The starting design is a 63-residue, three-helix minibinder against a HIT-like protein from Isosphaeraceae.

Target sequence: MAYDPQNVFARILRGEIPAAKVLETDGALAFLDVGPVNKGHLLIVPKAEAATLSDLPDDVSAHVGSLLPRLCRAVKQATGADGLNVIVNHGEVAGQSVHHVHWHIVPRFKDDAFRWPWPQQSYSGDEAEQMRDRIRHALGDGES

Starting binder sequence: GVEDLSPEEKEVYYRGEARLLKFLKEDEEKYGDPKFLYQPLINLIKYMYENPKAFVRLMIASQ

A model of the two together, with the target as the first chain:
């Protein structure tokens, strides 16, 4: 999917739309989701023009990854959360709404309304080995 | 509400409102029914109407 620079997160990054910002670096912006799953729900938006995680340059992805532990500690402390989810939705079927890659940090509380995890499937015969080999082949190294 | 804002705060509020409603119209024309593509904008507009003083502070902090 081609990147559309008029998406709402691109507008936030350009300062065209205000956001409740908690951290800004050269490579990323973290701000509150104002329609949160639970209060304290953060969005972390890299400054690169990438619609999905697979489009994001490795160094930008690594930069965001380096921020996550600090942001998780801050959210947990600020909210008193019992736990957190860190989620990237990749594509519309997986629940990605805005086509600018972003991480969610969702504070979780005992007995909250957020449903997780989803149902499991099973492999039979050599299906798992065949899937492993297909993924390894797509990576281009034959082992992974 | 909005009626409790100072004249200076009202100016910031209405400028922000006009901008957000313009973007909402553009997104509705571009995306139509798949509102999930611009749901964060809808949420911010709702926040603005429900929390006018907080929205003014958000606008000022974002300048």
């Amino acid at each position: 999917m081609a990147y559309d620079p008029q998406n709402v997160f691109a507008r936030i990054l350009r300062g065209e739309i205000p956001a409740a910002k908690v951290l800004e670096t050269d490579g990323a912006l973290a701000f509150l989701d104002v329609g949160p799953v639970n209060k304290g729900h953060l969005l972390i938006v890299p400054k690169a023009e990438a619609a999905t995680l697979s489009d994001l340059p490795d160094d930008v992805s690594a930069h965001v990854g380096s921020l996550l532990p600090r942001l998780c500690r801050a959210v947990k402390q600020a909210t008193g959360a019992d736990g957190l989810n860190v989620i990237v939705n990749h594509g519309e079927v997986a629940g990605q709404s805005v086509h600018h890659v972003h991480w969610h940090i969702v504070p979780r509380f005992k007995d909250d309304a957020f449903r997780w995890p989803w149902p499991q499937q099973s492999y039979s015969g050599d299906e798992a080995e065949q899937m492993r080999d297909r993924i390894r082949h797509a990576l281009g190294d034959g082992e992974s | 509400g909005v009626e409790d804002l100072s004249p200076e705060e009202k100016e910031v509020y209405y400028r922000g409102e006009a901008r957000l409603l313009k973007f909402l119209k553009e997104d509705e024309e571009k995306y139509g029914d798949p509102k999930f593509l611009y749901q964060p904008l809808i949420n911010l507009i709702k926040y603005m109407y429900e929390n006018p003083k907080a929205f003014v502070r958000l606008m000022i902090a974002s300048q």

Binder helix 1 lays L20 against target I17 and F23 across target R11, E16 and I17. Beside them, binder E26 and D27 form salt bridges with target R11, while target D4 takes a salt bridge from binder K30 and a hydrogen bond from Y31. Helix 2 places F36 on target E92 and S97, L37 on target H99, P40 on target V8, F9 and V98, N43 on target G35, and L44 on target P18 and V34. Helix 3 gathers L58, M59 and S62 around target P18, with L58 extending to target A19 and A20.

All structures and effects on binding are computed from predicted complexes, and none is measured. Each mutant is built on, and compared with, the best design so far, called the incumbent.

## Mutant 1: positions 23 and 58

This mutant combines F to D at position 23 with L to W at position 58. The phenylalanine covers target R11, E16 and I17, and the leucine covers target P18, A19 and A20. The pair is expected to lower affinity sharply. No reliable bound arrangement emerges. A negative charge near target E16 or excess bulk against the P18 loop could be responsible, but the effects cannot be separated.

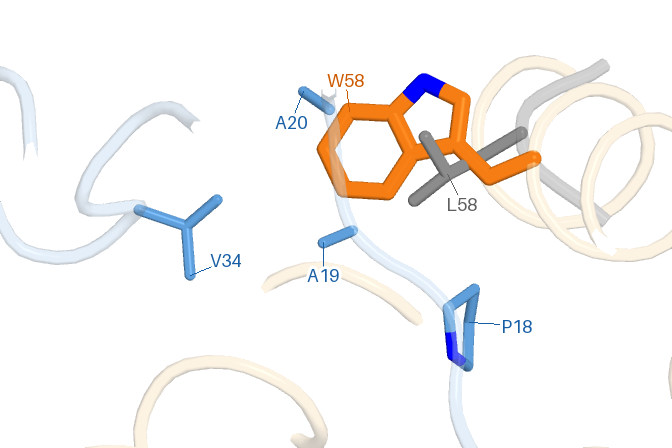
L to W at position 58 beside target P18, A19, A20 and V34, with the old side chain gray, the new one orange and target residues blue. Only one of the repeated predictions is pictured each time, with dashes for its possible hydrogen bonds; a bond that most other predictions lack is treated as absent in the text.

## Mutant 2: position 55

F to Y at position 55 adds a hydroxyl to a helix 3 ring that grazes target P18. The mutant is predicted to be affinity-lowering. The tyrosine settles against P18, but binder L44 loses that residue, and binder F36 loses target E92 and S97. Accommodating the hydroxyl may shift helix 2.

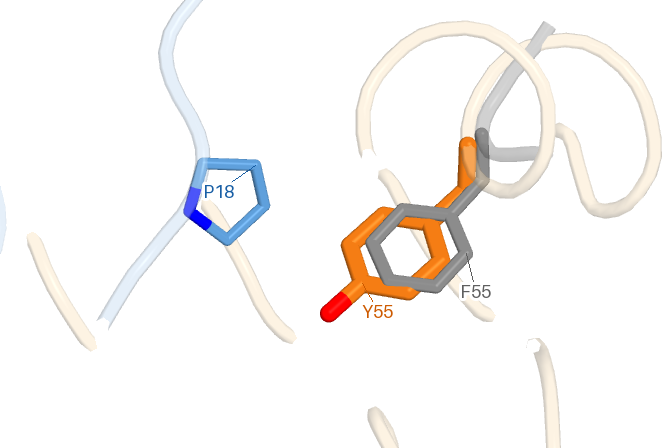
F to Y at position 55, with target P18.

## Mutant 3: position 62

S to N at position 62 replaces a helix 3 serine resting on target P18. With asparagine in place, the binder is predicted to outperform the incumbent, and the substitution is carried forward. N62 keeps the P18 contact and hydrogen-bonds to the backbone of target A19, while binder L44 gains target I17. The longer amide probably reaches loop backbone that serine cannot.

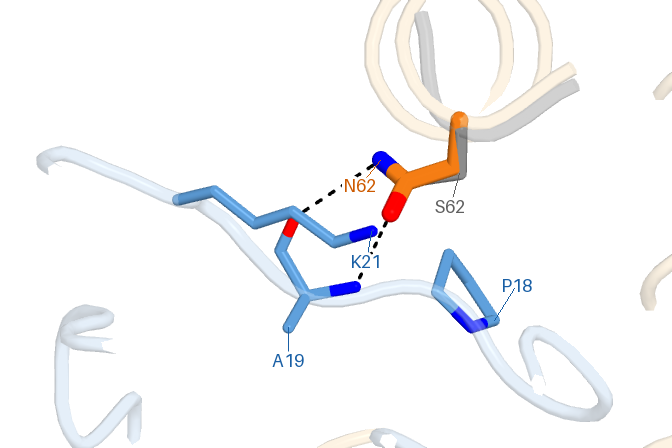
S to N at position 62, with target P18, A19 and K21.

## Mutant 4: position 36

F to Q at position 36 removes a helix 2 ring lying on target E92 and S97. Against the incumbent, it likely ties on predicted binding and is not kept. Q36 stays against target S97 and forms a backbone hydrogen bond with it, while binder L44 loses target I17. The polar contact may offset the lost packing.

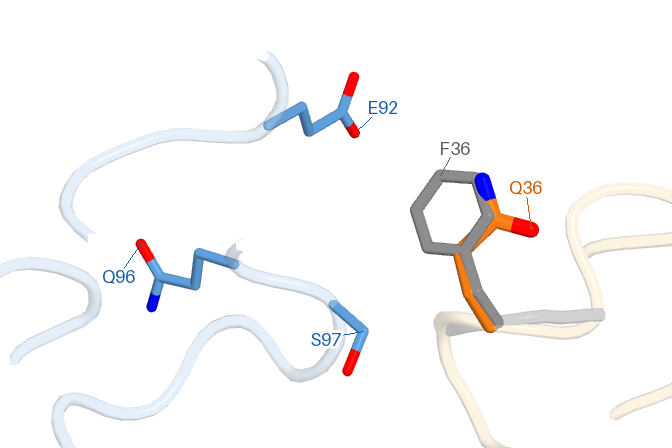
F to Q at position 36, with target E92, Q96 and S97.

## Mutant 5: position 62

N to I at position 62 replaces the amide that meets target P18 and bonds to the backbone of A19. The mutant is expected to bind far more weakly than the incumbent. It cannot be placed on the target with confidence. Unlike serine and asparagine, isoleucine is nonpolar and beta-branched, which probably suits this stretch of exposed backbone poorly.

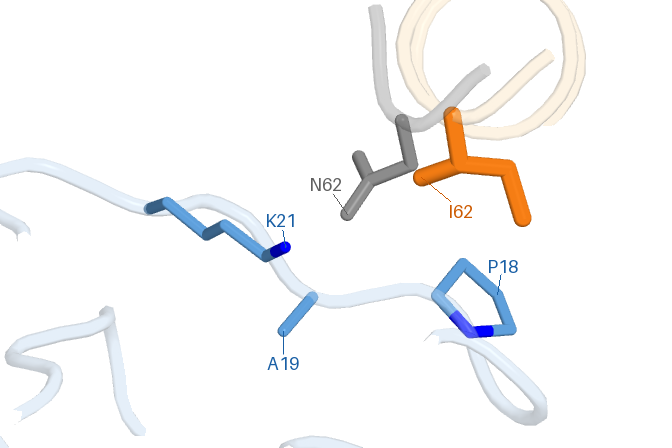
N to I at position 62, with target P18, A19 and K21.

## Mutant 6: positions 23 and 26

F to V at position 23 and E to D at position 26 shorten two helix 1 side chains. The first spans target R11, E16 and I17, and the second pairs with R11. The computed verdict is strongly destabilizing for binding. V23 retains only R11, D26 has no stable contact, and binder L44 trades target I17 for V34. Reach appears to matter, although neither substitution can be blamed alone.

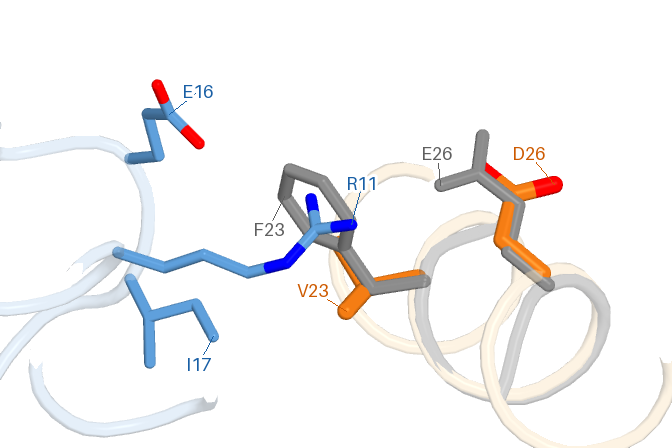
F to V at position 23 and E to D at position 26, with target R11, E16 and I17.

## Mutant 7: position 30

K to Y at position 30 replaces the helix 1 lysine that forms a salt bridge with target D4. The substitution is expected to lower affinity greatly. Y30 only brushes D4, and binder L44 moves from target I17 to V34. A neutral ring presumably cannot stand in for the charge pair.

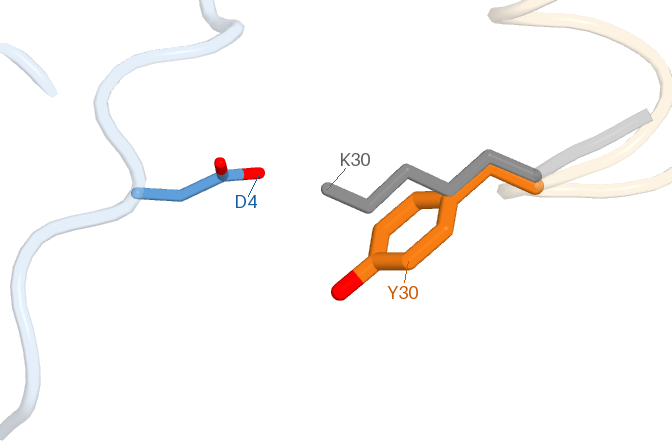
K to Y at position 30, with target D4.

## Mutant 8: position 20

L to Y at position 20 changes the helix 1 leucine that sits against target I17. The prediction classes this mutant as strongly affinity-lowering. There is no dependable pose from which to read contacts. The larger, more rigid tyrosine may not fit the space leucine occupies.

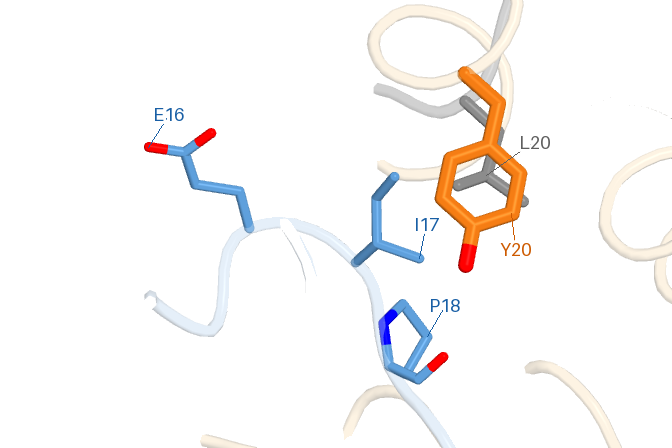
L to Y at position 20, with target E16, I17 and P18.

## Mutant 9: position 37

L to T at position 37 puts a small polar residue where helix 2 leans on target H99. With threonine in place, the binder is predicted to roughly match the incumbent, which is retained. T37 makes only glancing contact with target V8, S97, V98 and H99, suggesting that the leucine's packing contributes little.

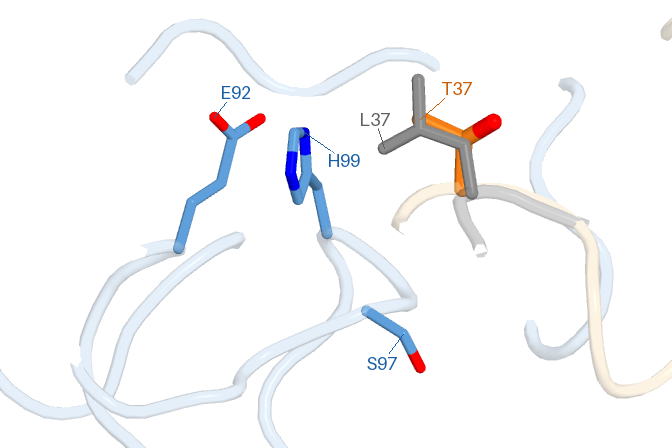
L to T at position 37, with target E92, S97 and H99.

## Mutant 10: position 47

Y to Q at position 47 removes a helix 2 ring in light contact with target V34. Against the incumbent, it likely loses heavily on predicted binding. No confident complex results, which so faint a contact does not explain. The tyrosine may instead support the binder's own fold.

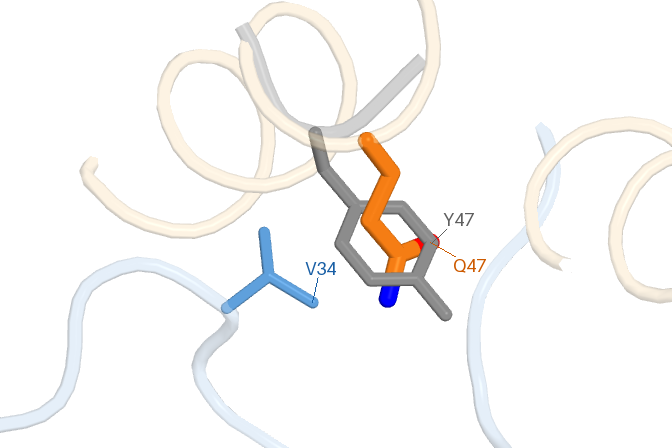
Y to Q at position 47, laid onto the earlier design's pose, with target V34.

## Mutant 11: position 37

L to Q at position 37 exchanges the leucine on target H99 for a flexible amide. The mutant is expected to bind more strongly than the incumbent and replaces it. Q37 lightly touches target V8, E92, S97, V98 and H99. These contacts do not account for the gain, although an amide may suit the partly polar surroundings.

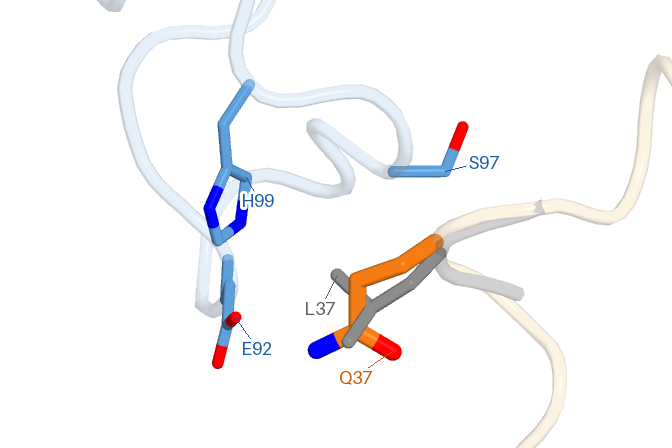
L to Q at position 37, with target E92, S97 and H99.

## Mutant 12: positions 34 and 44

P to D at position 34 alters a loop residue with no lasting target contact, and L to M at position 44 alters a helix 2 residue lying on target P18. The pair is computed to stabilize binding, and both are carried forward. M44 rests on target V34, binder R19 gains target E16, and binder F36 exchanges target E92 for G95 and Q96. Binder D34 lies near target E92, a like-charge pairing that would normally repel. Repacking may outweigh that cost, but neither substitution is tested alone.

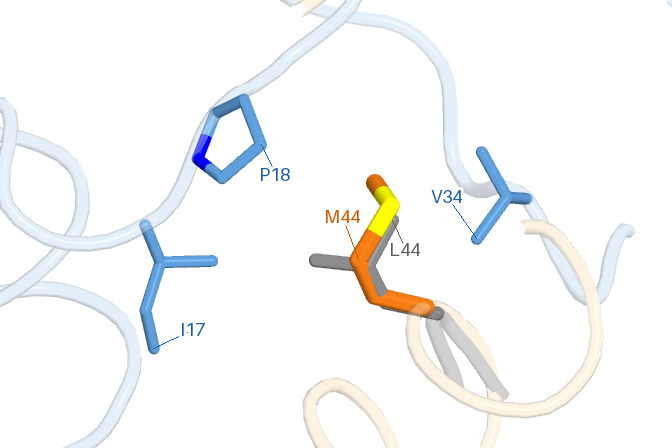
L to M at position 44, with target I17, P18 and V34.

## Mutant 13: position 37

Q to N at position 37 shortens the amide, which in the current incumbent lies against target H99. This is expected to leave affinity about intact, and glutamine stays. N37 skims target E92, S97, V98 and H99, while binder L41 loses a contact with target V8. Close packing again seems dispensable at position 37.

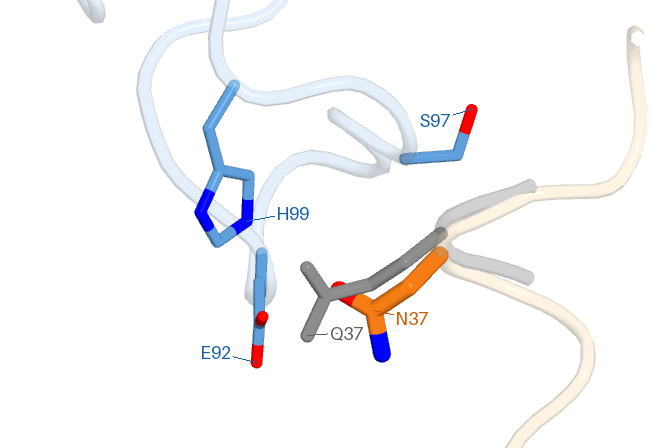
Q to N at position 37, with target E92, S97 and H99.

## Mutant 14: position 58

L to V at position 58 shortens the helix 3 side chain covering target P18, A19 and A20. The mutant is predicted to be affinity-lowering. Valine meets the same residues, so the contacts offer no direct explanation. It may fill the site less snugly, and it favors helices less than leucine does.

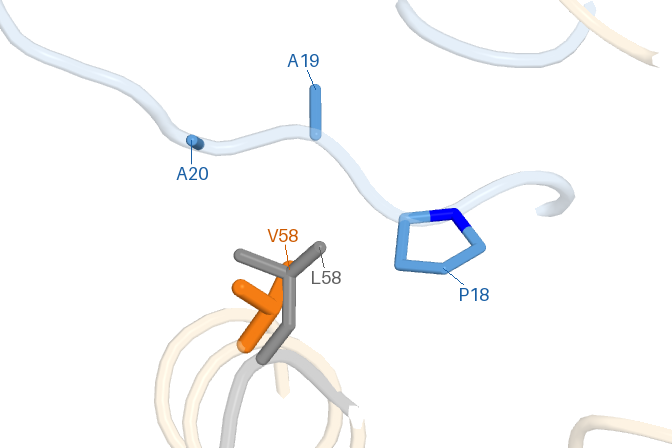
L to V at position 58, with target P18, A19 and A20.

## Mutant 15: position 20

L to P at position 20 replaces the helix 1 leucine on target I17. With proline in place, the binder is predicted to underperform the incumbent. P20 holds no steady contact, and binder E26 loses its salbridge-forming approach to target R11, although binder Q37 gains a hydrogen bond to target E92. Proline lacks a backbone amide hydrogen and probably distorts the helix.

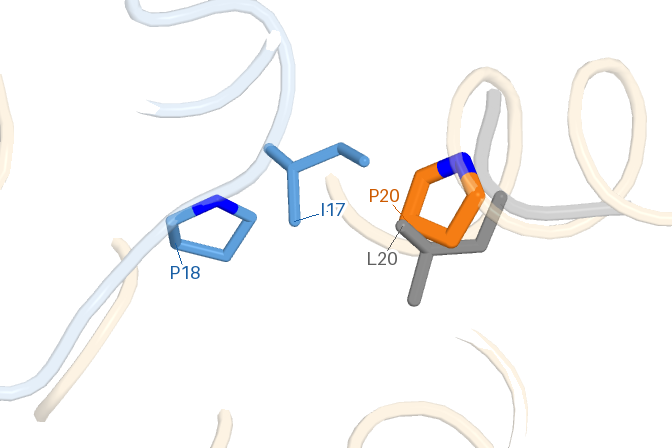
L to P at position 20, with target I17 and P18.

## Mutant 16: position 58

L to Y at position 58 puts a ring where leucine spans target P18, A19 and A20. Against the incumbent, it likely loses on predicted binding. Y58 keeps only A20. Together with the valine result, this suggests a site matched to leucine's size and shape.

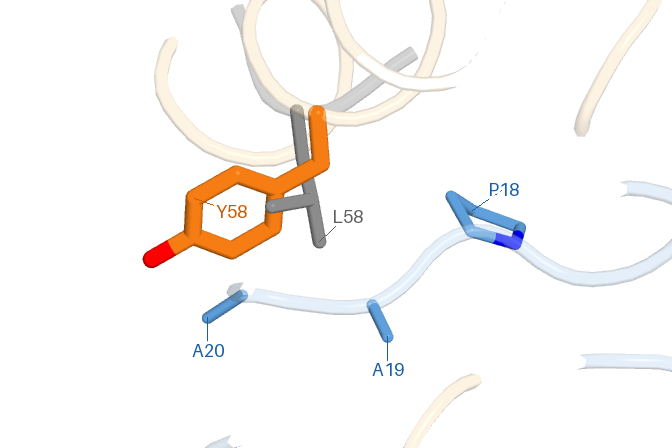
L to Y at position 58, with target P18, A19 and A20.

## Mutant 17: position 31

Y to V at position 31 changes a helix 1 tyrosine that by now only grazes target D4. Weaker binding than the incumbent's is expected. V31 has no persistent target contact, and binder L41 loses target V8. The ring may help hold neighboring side chains in place.

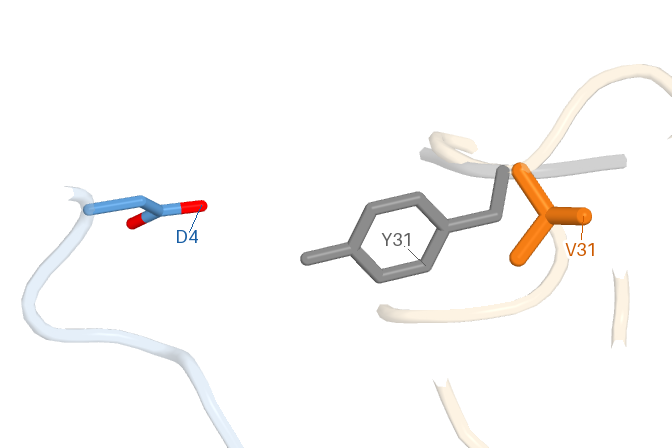
Y to V at position 31, with target D4.

## Mutant 18: position 41

L to S at position 41 replaces the helix 2 leucine seated on V8, in a target helix. The computed effect on binding is destabilizing. S41 scarcely reaches target V8 and I17, and is probably too small and polar to cover this hydrophobic patch.

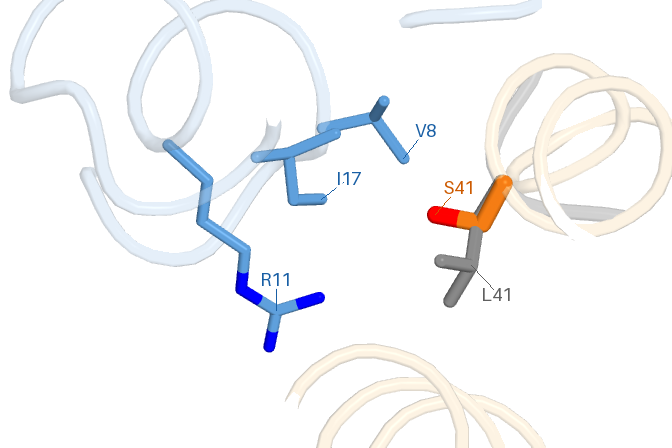
L to S at position 41, with target V8, R11 and I17.

## Mutant 19: position 55

F to A at position 55 removes a helix 3 ring that now presses on target P18. The substitution is expected to lower affinity. A55 has no stable contact with the target, so the loss probably reflects missing aromatic packing against the proline.

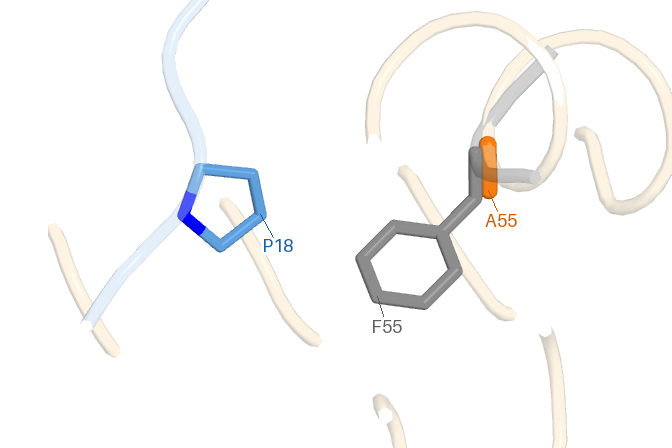
F to A at position 55, with target P18.

## The best design

The best design is mutant 12, which carries P to D at position 34, L to Q at position 37, L to M at position 44 and S to N at position 62.

Final binder sequence: GVEDLSPEEKEVYYRGEARLLKFLKEDEEKYGDDKFQYQPLINMIKYMYENPKAFVRLMIANQ

Its predicted binding is far better than that of the starting design, and its interface is modelled with confidence. Here binder N62 also hydrogen-bonds to target K21.

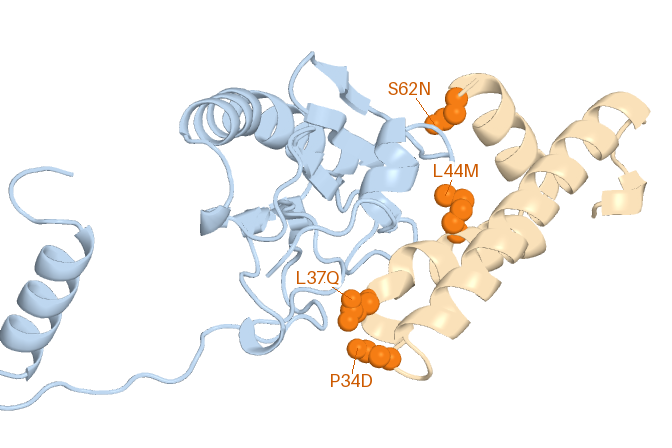
The final complex, with the target pale blue, the binder pale orange and the side chains that differ from the start as orange spheres.

## What this target wants

The predictions favor closely fitted hydrophobic cover over the target loop from I17 to A20, supplied by binder L20, F23, F55, L58 and M59. At its edge, they favor asparagine at binder position 62, which can bond to the loop backbone. Binder P40, L41 and M44 extend the nonpolar surface over target V8, F9, V34 and V98. Helix 1 adds complementary charges, with K30 facing target D4, and E26 and D27 facing target R11. The support for F23, E26 and M44 comes from paired substitutions, and that for D27, P40 and M59 from contacts alone.

Binder positions 36 and 37, near target S97 and H99, tolerate polar side chains, with glutamine preferred over leucine at 37. Binder Y31 and Y47 are best retained despite their faint contacts. The predictions disfavor larger rings at binder positions 20 and 58, tyrosine at 55, smaller side chains at 41, 55 and 58, proline at 20, isoleucine at 62, and exchanging the charge at 30 for a ring.